# Designing a minibinder against Clostridioides difficile methyltransferase H

The target is ribosomal RNA large subunit methyltransferase H from *Clostridioides difficile*. The site is a mostly helical surface with loops at its edges, and the binder is an 81-residue minibinder.

Target sequence: MNISIVVVGKIKEKYLKLGIDEFKKRLSKYCKLEIIELDDEKAPENLSVKEMEIIKDKEGKKILGKIKHNSYVIALAIDGKGLSSEELAKTMSDLAVRGNSSLCFIIGGSLGLSDEVLGRADYRLSFSRMTFPHQMMRLILLEQIYRAYRINNGEPYHK

Starting binder: GKKTPEEIKQEFRKLAEELKKIAKKRGSKKLSEFYLTMMWFVGRDDFVENLEFYAFFFSELLKGVKLRKKVNKFFERYINQ

Structure prediction before any mutation:
């Protein structure tokens, strides 16, 4: 299965780079993983609502251009629906059984995702009602994808 | 004897709860986010199997935070167990 993660912003913190590299290494035996980093739009302080929407729309068009044809698209959104780790694992397994070879996760910028991106998404996923630092979401997602593979393969993740 | 993985995790959760109390007392959103990060990763299946990685991870995360020394000592204690 091909998994792409389209994400707005670059990782700057060393602890995040270390964590992301660790889970990328672990995932390499389960899937073909690609992380597509898009530059965030520079945003001045004191943005109006209209200015925020313009930035989100510009980011959204870049995101949409990176979604592979016929991908199942999961957008990460705080106001999305929760999935248990078992439910995510089942979603990934069901896609593989149906012959769907491409799963795309989207992590937006600090302002969130445009309506156009949310409209393209096949599912809007929320990890928590609590807010994590934006750059942490990429690491959390990688861990959850790894956990889903451990579940689907019947492998103990911890012992 | 050696402590079990769950006992080790529980000690780390106590450190996270110390940070939560500090975050609440100071009204610090940053420290609250660090608490959530600690709780997320202590719950990971690989936490005890990969203590060296998490030692570096949390040492970097907690730069400039008073609790960092206690967390570093926690990892030192169990990496060599």
């Amino acid at each position: 299965m091909n998994i792409s993660i389209v994400v707005v912003g670059k990782i700057k913190e060393k602890y995040l780079k270390l964590g992301i590299d660790e889970f990328k290494k672990r995932l390499s035996k389960y899937c073909k993983l690609e992380i597509i980093e898009l530059d965030d739009e520079k945003a001045p302080e004191n943005l109006s609502v209209k200015e925020m929407e313009i930035i989100k729309d510009k980011e959204g068009k870049k995101i949409l251009g990176k979604i592979k044809h016929n991908s199942y698209v999961i957008a990460l959104a705080i106001d999305g629906k929760g999935l248990s780790s078992e439910e995510l694992a089942k979603t990934m397994s069901d896609l593989a059984v149906r012959g769907n070879s491409s799963l795309c996760f989207i992590i937006g910028g600090s302002l969130g995702l445009s309506d156009e991106v949310l409209g393209r998404a096949d599912y809007r996923l929320s990890f928590s009602r609590m807010t994590f630092p934006h750059q942490m979401m990429r690491l959390i997602l990688l861990e959850q994808i790894y956990r889903a593979y451990r579940i689907n393969n019947g492998e103990p993740y911890h012992k | 004897g050696k402590k079990t993985p769950e006992e080790i995790k529980q000690e780390f959760r106590k450190l996270a709860e110390e940070l939560k109390k500090i975050a609440k007392k100071r009204g610090s959103k940053k420290l609250s986010e660090f608490y959530l990060t600690m709780m997320w990763f202590v719950g990971r299946d690989d936490f005890v199997e990969n203590l060296e990685f998490y030692a570096f991870f949390f040492s970097e995360l907690l730069k400039g935070v008073k609790l960092r020394k206690k967390v570093n000592k926690f990892f030192e204690r169990y990496i060599n167990q």

The target offers nonpolar and aromatic side chains, including Y15, F132, P133, M136, L139 and I140, alongside charged ones such as E13, R26, E143 and R147. The binder faces them with helix 2, helix 3 and the connecting loop. All structures and binding outcomes here are computer predictions, not measurements.

Each candidate carries swaps made in the best binder so far, called the baseline, and is compared with it.

## Helix 2 and the connecting loop

E33L/W40Y is predicted to improve binding greatly and becomes the baseline. Binder L33 keeps the glutamate's contact with target P133 and adds F132, a natural setting for leucine. Binder W40 lies against target F132 and I140, whereas Y40 keeps I140 and hydrogen bonds to E143 and Q144. Tyrosine plausibly suits this boundary between nonpolar and polar surface, though either swap could supply the gain.

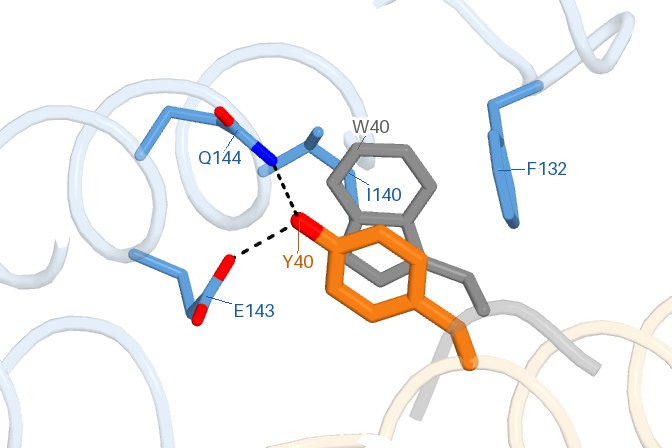
W40Y beside target F132, I140, E143 and Q144, with the old side chain gray, the new one orange and target residues blue. Dashes in these pictures mark polar contacts in a single prediction; some don't hold up in repeat predictions, and the text doesn't count them.

The calculation disfavors L33E/D45E. Binder residue 33 leaves target F132 and P133 to hydrogen bond with Y15. In the loop, E45 extends the aspartate's contact with target Y157 to P156 and K159 and adds hydrogen bonds. These apparently do not repay the lost nonpolar packing.

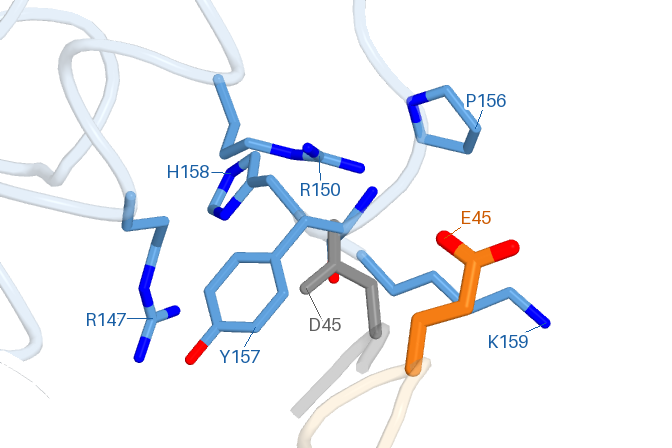
D45E with target P156, Y157, H158 and K159.

## Helix 3 and its neighbors

E49G/L61Y is predicted to be very damaging. In the baseline, binder E49 forms a salt bridge with target R150, and binder L61 rests against target Y15. The candidate cannot be placed reliably, so its contacts are unknown. Glycine removes a charge and may loosen the helix, while tyrosine may crowd its neighbors.

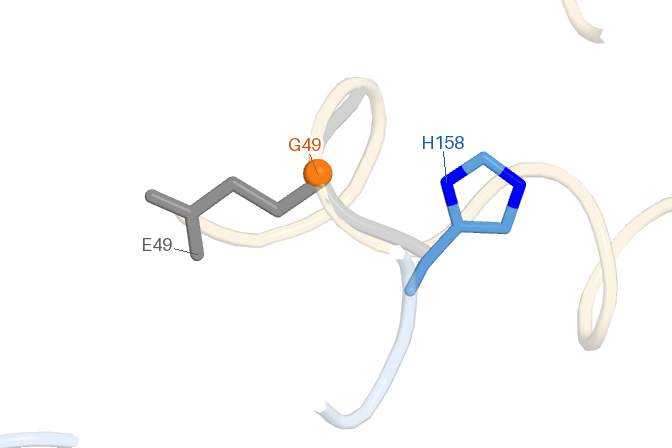
E49G near target H158, with the old binder overlaid on the new pose.

Y40N/F56I is strongly disfavored, again without a dependable binding geometry. Asparagine is probably too short to reproduce the tyrosine's contact with target I140 and its hydrogen bonds to E143 and Q144. Binder F56 only grazes target L18 beforehand, which points toward position 40 without proving it responsible.

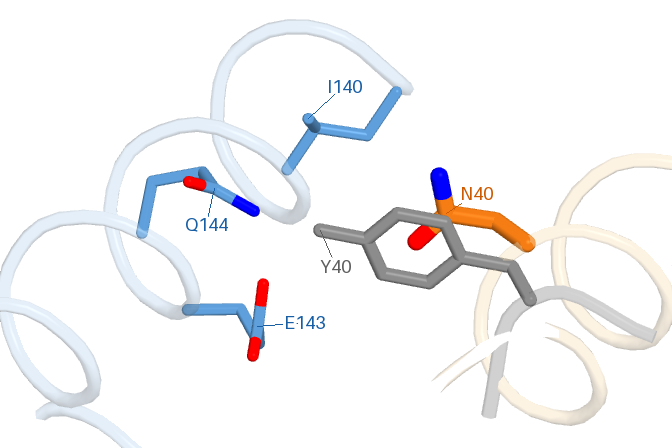
Y40N with target I140, E143 and Q144.

For D45P/F57L, binding is predicted to be severely impaired. Baseline D45 meets target Y157, and binder F57 covers target Y15, G19 and L139. Proline restricts the loop and leucine offers less surface, but the new placement is too uncertain to show which matters.

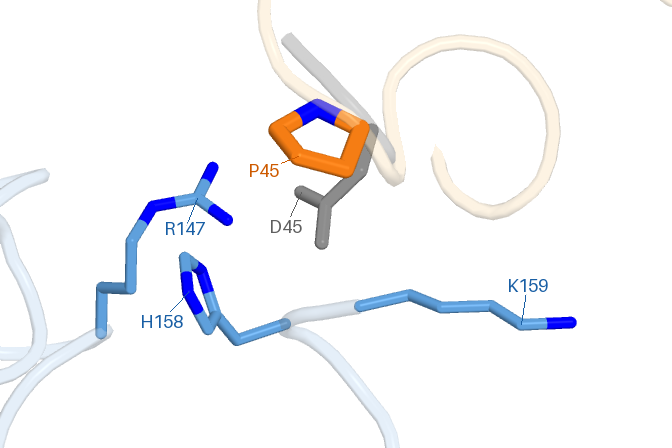
D45P near target R147, H158 and K159, with the old binder overlaid on the new pose.

D46E/N50Q is predicted to impair binding. Each swap adds one methylene. Binder E46 preserves the salt bridge to target R26, but Q50 only skims target E22 and R26, where N50 sits against the arginine. The extra length may fit less well despite the conserved chemistry.

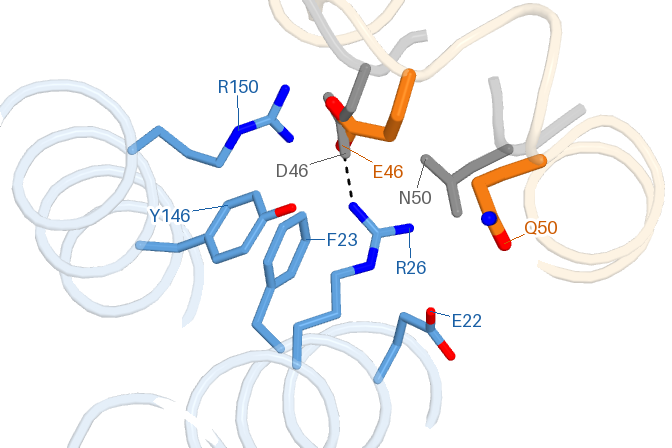
D46E/N50Q with target E22, F23, R26, Y146 and R150.

## The surface around target Y15 and P133

L33I/G43N is predicted to be tolerated, with no clear change, so the baseline stays. Binder I33 retains target P133 but lacks leucine's contact with F132, and binder position 43 has no consistent partner before or after. Position 33 seems to allow some variation in shape.

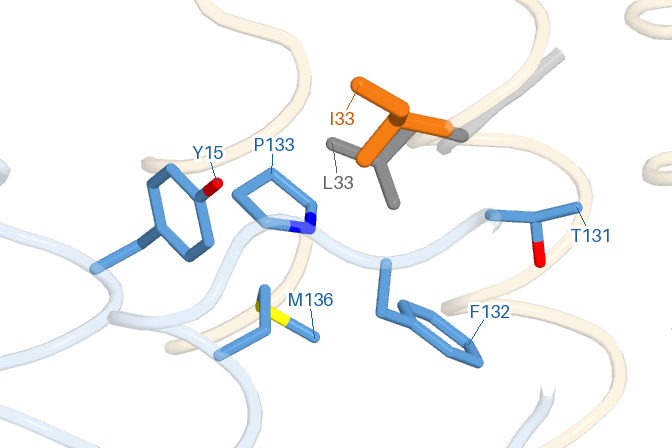
L33I with target Y15, F132, P133 and M136.

The calculation heavily disfavors D45E/F57L. The binder shifts, and its residue 45 trades target Y157 for a salt bridge with R147, while approaching the like-charged E86. Binder L57 only brushes target Y15 and G19 and no longer reaches L139. Both candidates containing F57L fare badly, but both also alter position 45.

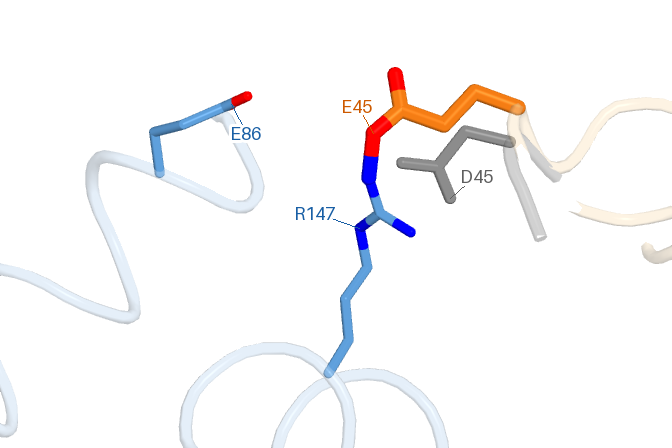
D45E near target E86 and R147, with the old binder overlaid on the new pose.

T37F/F57I is predicted to damage binding severely, and no trustworthy complex emerges. Baseline T37 has only light contact with target F132 and M136, yet that need not mean there is room for a ring. Branched isoleucine may also be a poor substitute for phenylalanine over target Y15, G19 and L139.

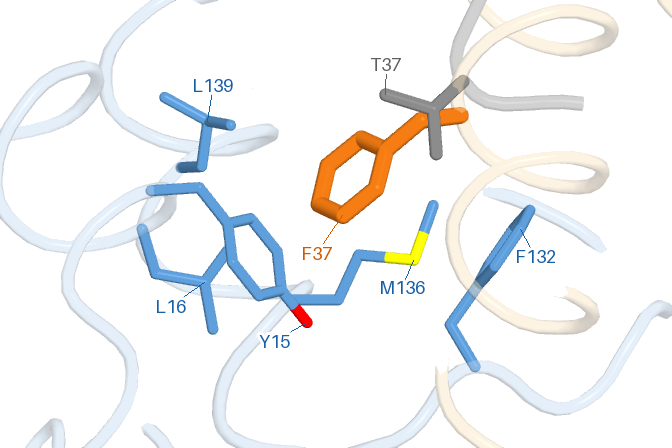
T37F with target Y15, L16, F132, M136 and L139.

F57M/L61G is favored by the calculation, and both swaps enter the baseline. Binder M57 keeps target Y15 and G19 but gives up L139, while G61 retains little of leucine's contact with target Y15. Elsewhere, binder F34 gains a hydrogen bond to that tyrosine involving the backbone. Less bulk on helix 3 may let helix 2 settle against it.

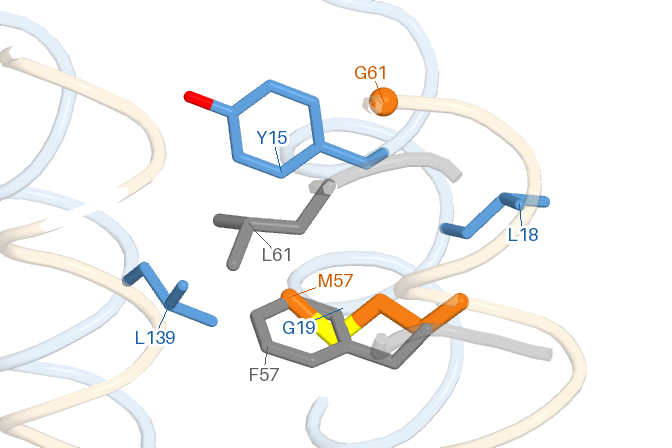
F57M/L61G with target Y15, L18, G19 and L139.

S32R/L33E comes out neutral in the calculation and is not kept. Binder R32 just reaches target P133, where serine has no lasting contact. Binder E33 keeps target P133 but loses leucine's contacts with L16, Q135 and M136, and sits near the acidic E13. Its hydrogen bond to target Y15 and a salt bridge from binder K30 to target E13 may compensate.

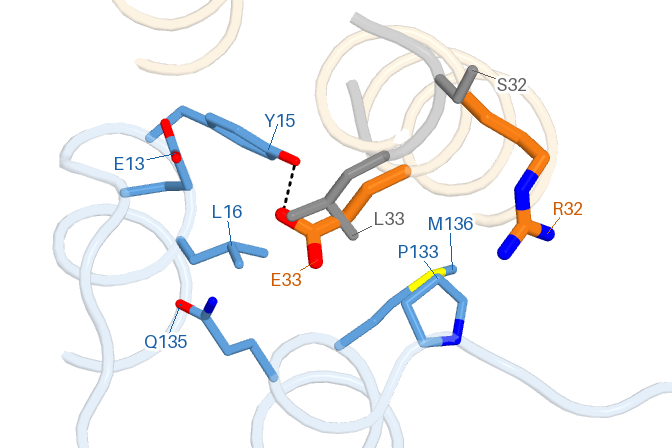
S32R/L33E with target E13, Y15, L16, P133, Q135 and M136.

L33E/T37W is predicted to impair binding sharply. Binder residue 33 is left with only target P133, while W37 expands threonine's contact with target Y15 to L16, M136, L139 and I140. Binder F34 loses its hydrogen bond to target Y15. Since L33E is tolerated alongside S32R, the bulky tryptophan is the likelier culprit: touching more residues need not mean fitting better.

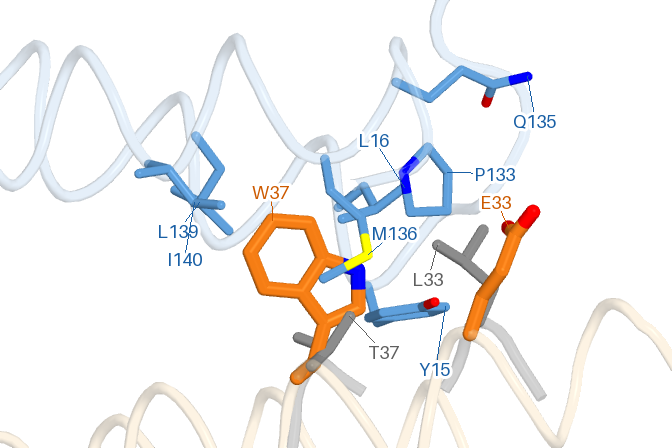
L33E/T37W with target Y15, L16, P133, M136, L139 and I140.

## Helix 3 across target G19 and E22

The calculation disfavors R44N/F53N. Binder N44 loses arginine's salt bridge with target E143. Binder N53 leaves target G19 and E22 for Y157 and a hydrogen bond to R26. A helical glycine exposes a shallow patch that a flat ring can cover, and asparagine probably cannot do that job.

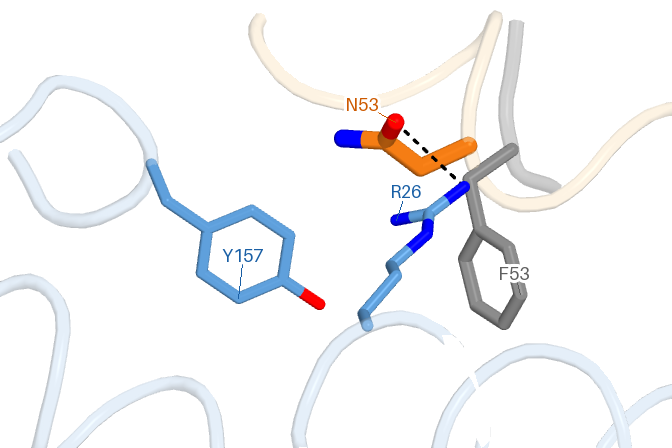
F53N near target R26 and Y157, with the old binder overlaid on the new pose.

D46S/F53Y is predicted to be highly damaging. Binder S46 stays against target Y157 and hydrogen bonds to R147, while binder Y53 keeps target G19 and E22 and adds F23. These local contacts do not explain the drop, although binder L33 and L36 both lose target M136.

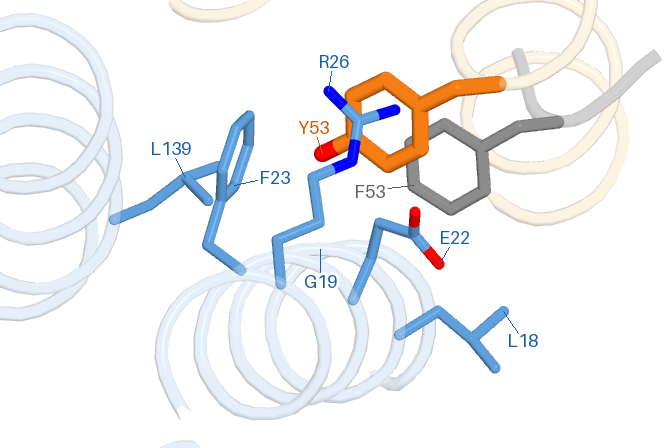
F53Y with target G19, E22, F23 and R26.

With F34T/M57L, predicted binding is impaired. Binder T34 keeps the backbone hydrogen bond with target Y15 but loses the packing against it, and binder L57 holds target Y15 without methionine's contact at G19. Leucine may again follow this surface poorly, though it is never tested alone.

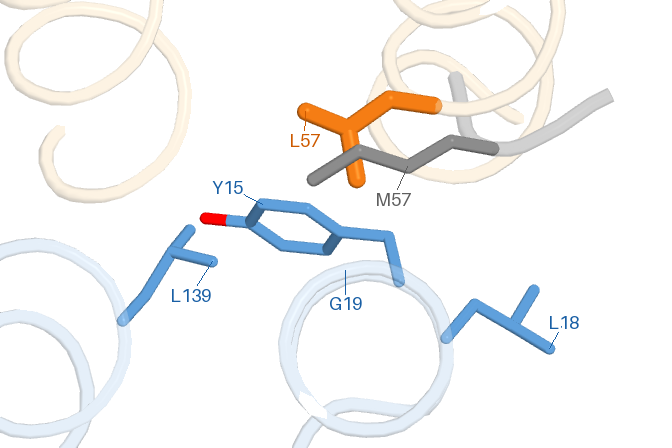
M57L with target Y15, L18, G19 and L139.

K30Y/F53N is disfavored by the calculation. Binder Y30 adds target Y15 to lysine's contact with E13. Binder N53 once more abandons target G19 and E22, hydrogen bonding to R26 and the backbone of Y157. The same result with different partner swaps strengthens the inference that these polar contacts cannot replace the phenyl ring.

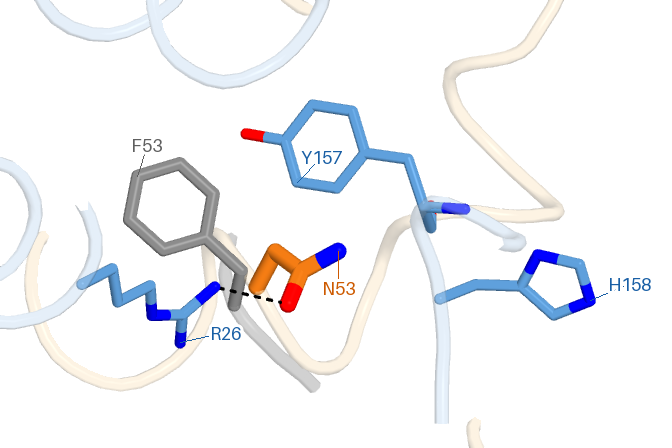
F53N near target R26, Y157 and H158, with the old binder overlaid on the new pose.

## Helix 2 and the loop beside target R147

F34V/R44K is predicted to be highly advantageous and becomes the baseline. Binder V34 preserves both the packing and the backbone hydrogen bond with target Y15, and binder L33 and T37 gain hydrogen bonds to that residue. Binder K44 makes only glancing contact with target E143, Q144 and R147, giving up arginine's salt bridge to E143 but also its close approach to the positive R147. A better seat for target Y15, reduced repulsion or both could account for the gain.

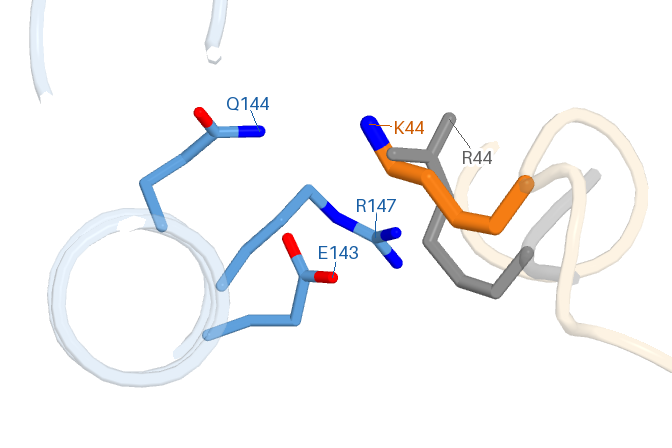
R44K with target E143, Q144 and R147.

L36E/D45P is predicted to be tolerated without benefit, leaving the baseline unchanged. Binder E36 meets target P133 and M136 as leucine does, presumably through its methylenes. Binder P45 loses aspartate's hydrogen bond to target H158 but lies against H158 and K159. This tolerance casts further suspicion on F57L in the earlier D45P/F57L candidate, although the baselines differ.

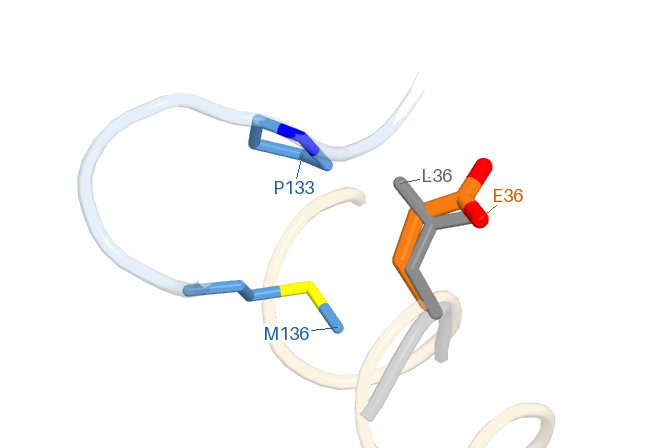
L36E with target P133 and M136.

## The whole interface

The best design overall carries E33L/F34V/W40Y/R44K/F57M/L61G and is strongly favored over the start by the calculation.

Final binder: GKKTPEEIKQEFRKLAEELKKIAKKRGSKKLSLVYLTMMYFVGKDDFVENLEFYAFMFSEGLKGVKLRKKVNKFFERYINQ

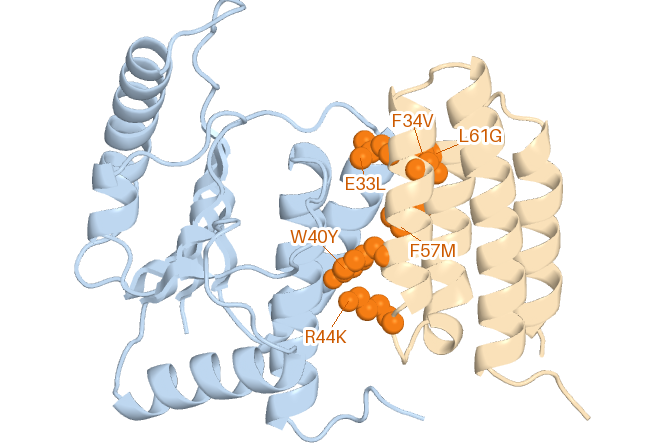
The final complex, with the target pale blue, the binder pale orange and side chains that differ from the start as orange spheres.

Because the swaps come in pairs, preferences at single positions remain inferences. On helix 2, the predictions favor leucine at 33 against target P133 and M136, although isoleucine and even glutamate are tolerated in some combinations. They favor compact V34 and T37 around target Y15, and a tyrosine at 40 that covers target I140 while hydrogen bonding to E143 and Q144. Binder F41, never varied, adds contact with target F23 and L139.

On helix 3, they favor phenylalanine at 53 over target G19, E22 and F23, and flexible M57 paired with a small residue at 61. In the loop, lysine at 44 is favored in company with V34, while position 45 can accept proline.

The predictions argue against large aromatics at binder position 37, asparagine at 40 or 53, and leucine or isoleucine at 57. They also discourage E49G/L61Y and the seemingly mild D46E/N50Q and D46S/F53Y. Overall, they favor a binder that leaves room for target Y15, covers the nonpolar surface and adds hydrogen bonds without sacrificing that packing.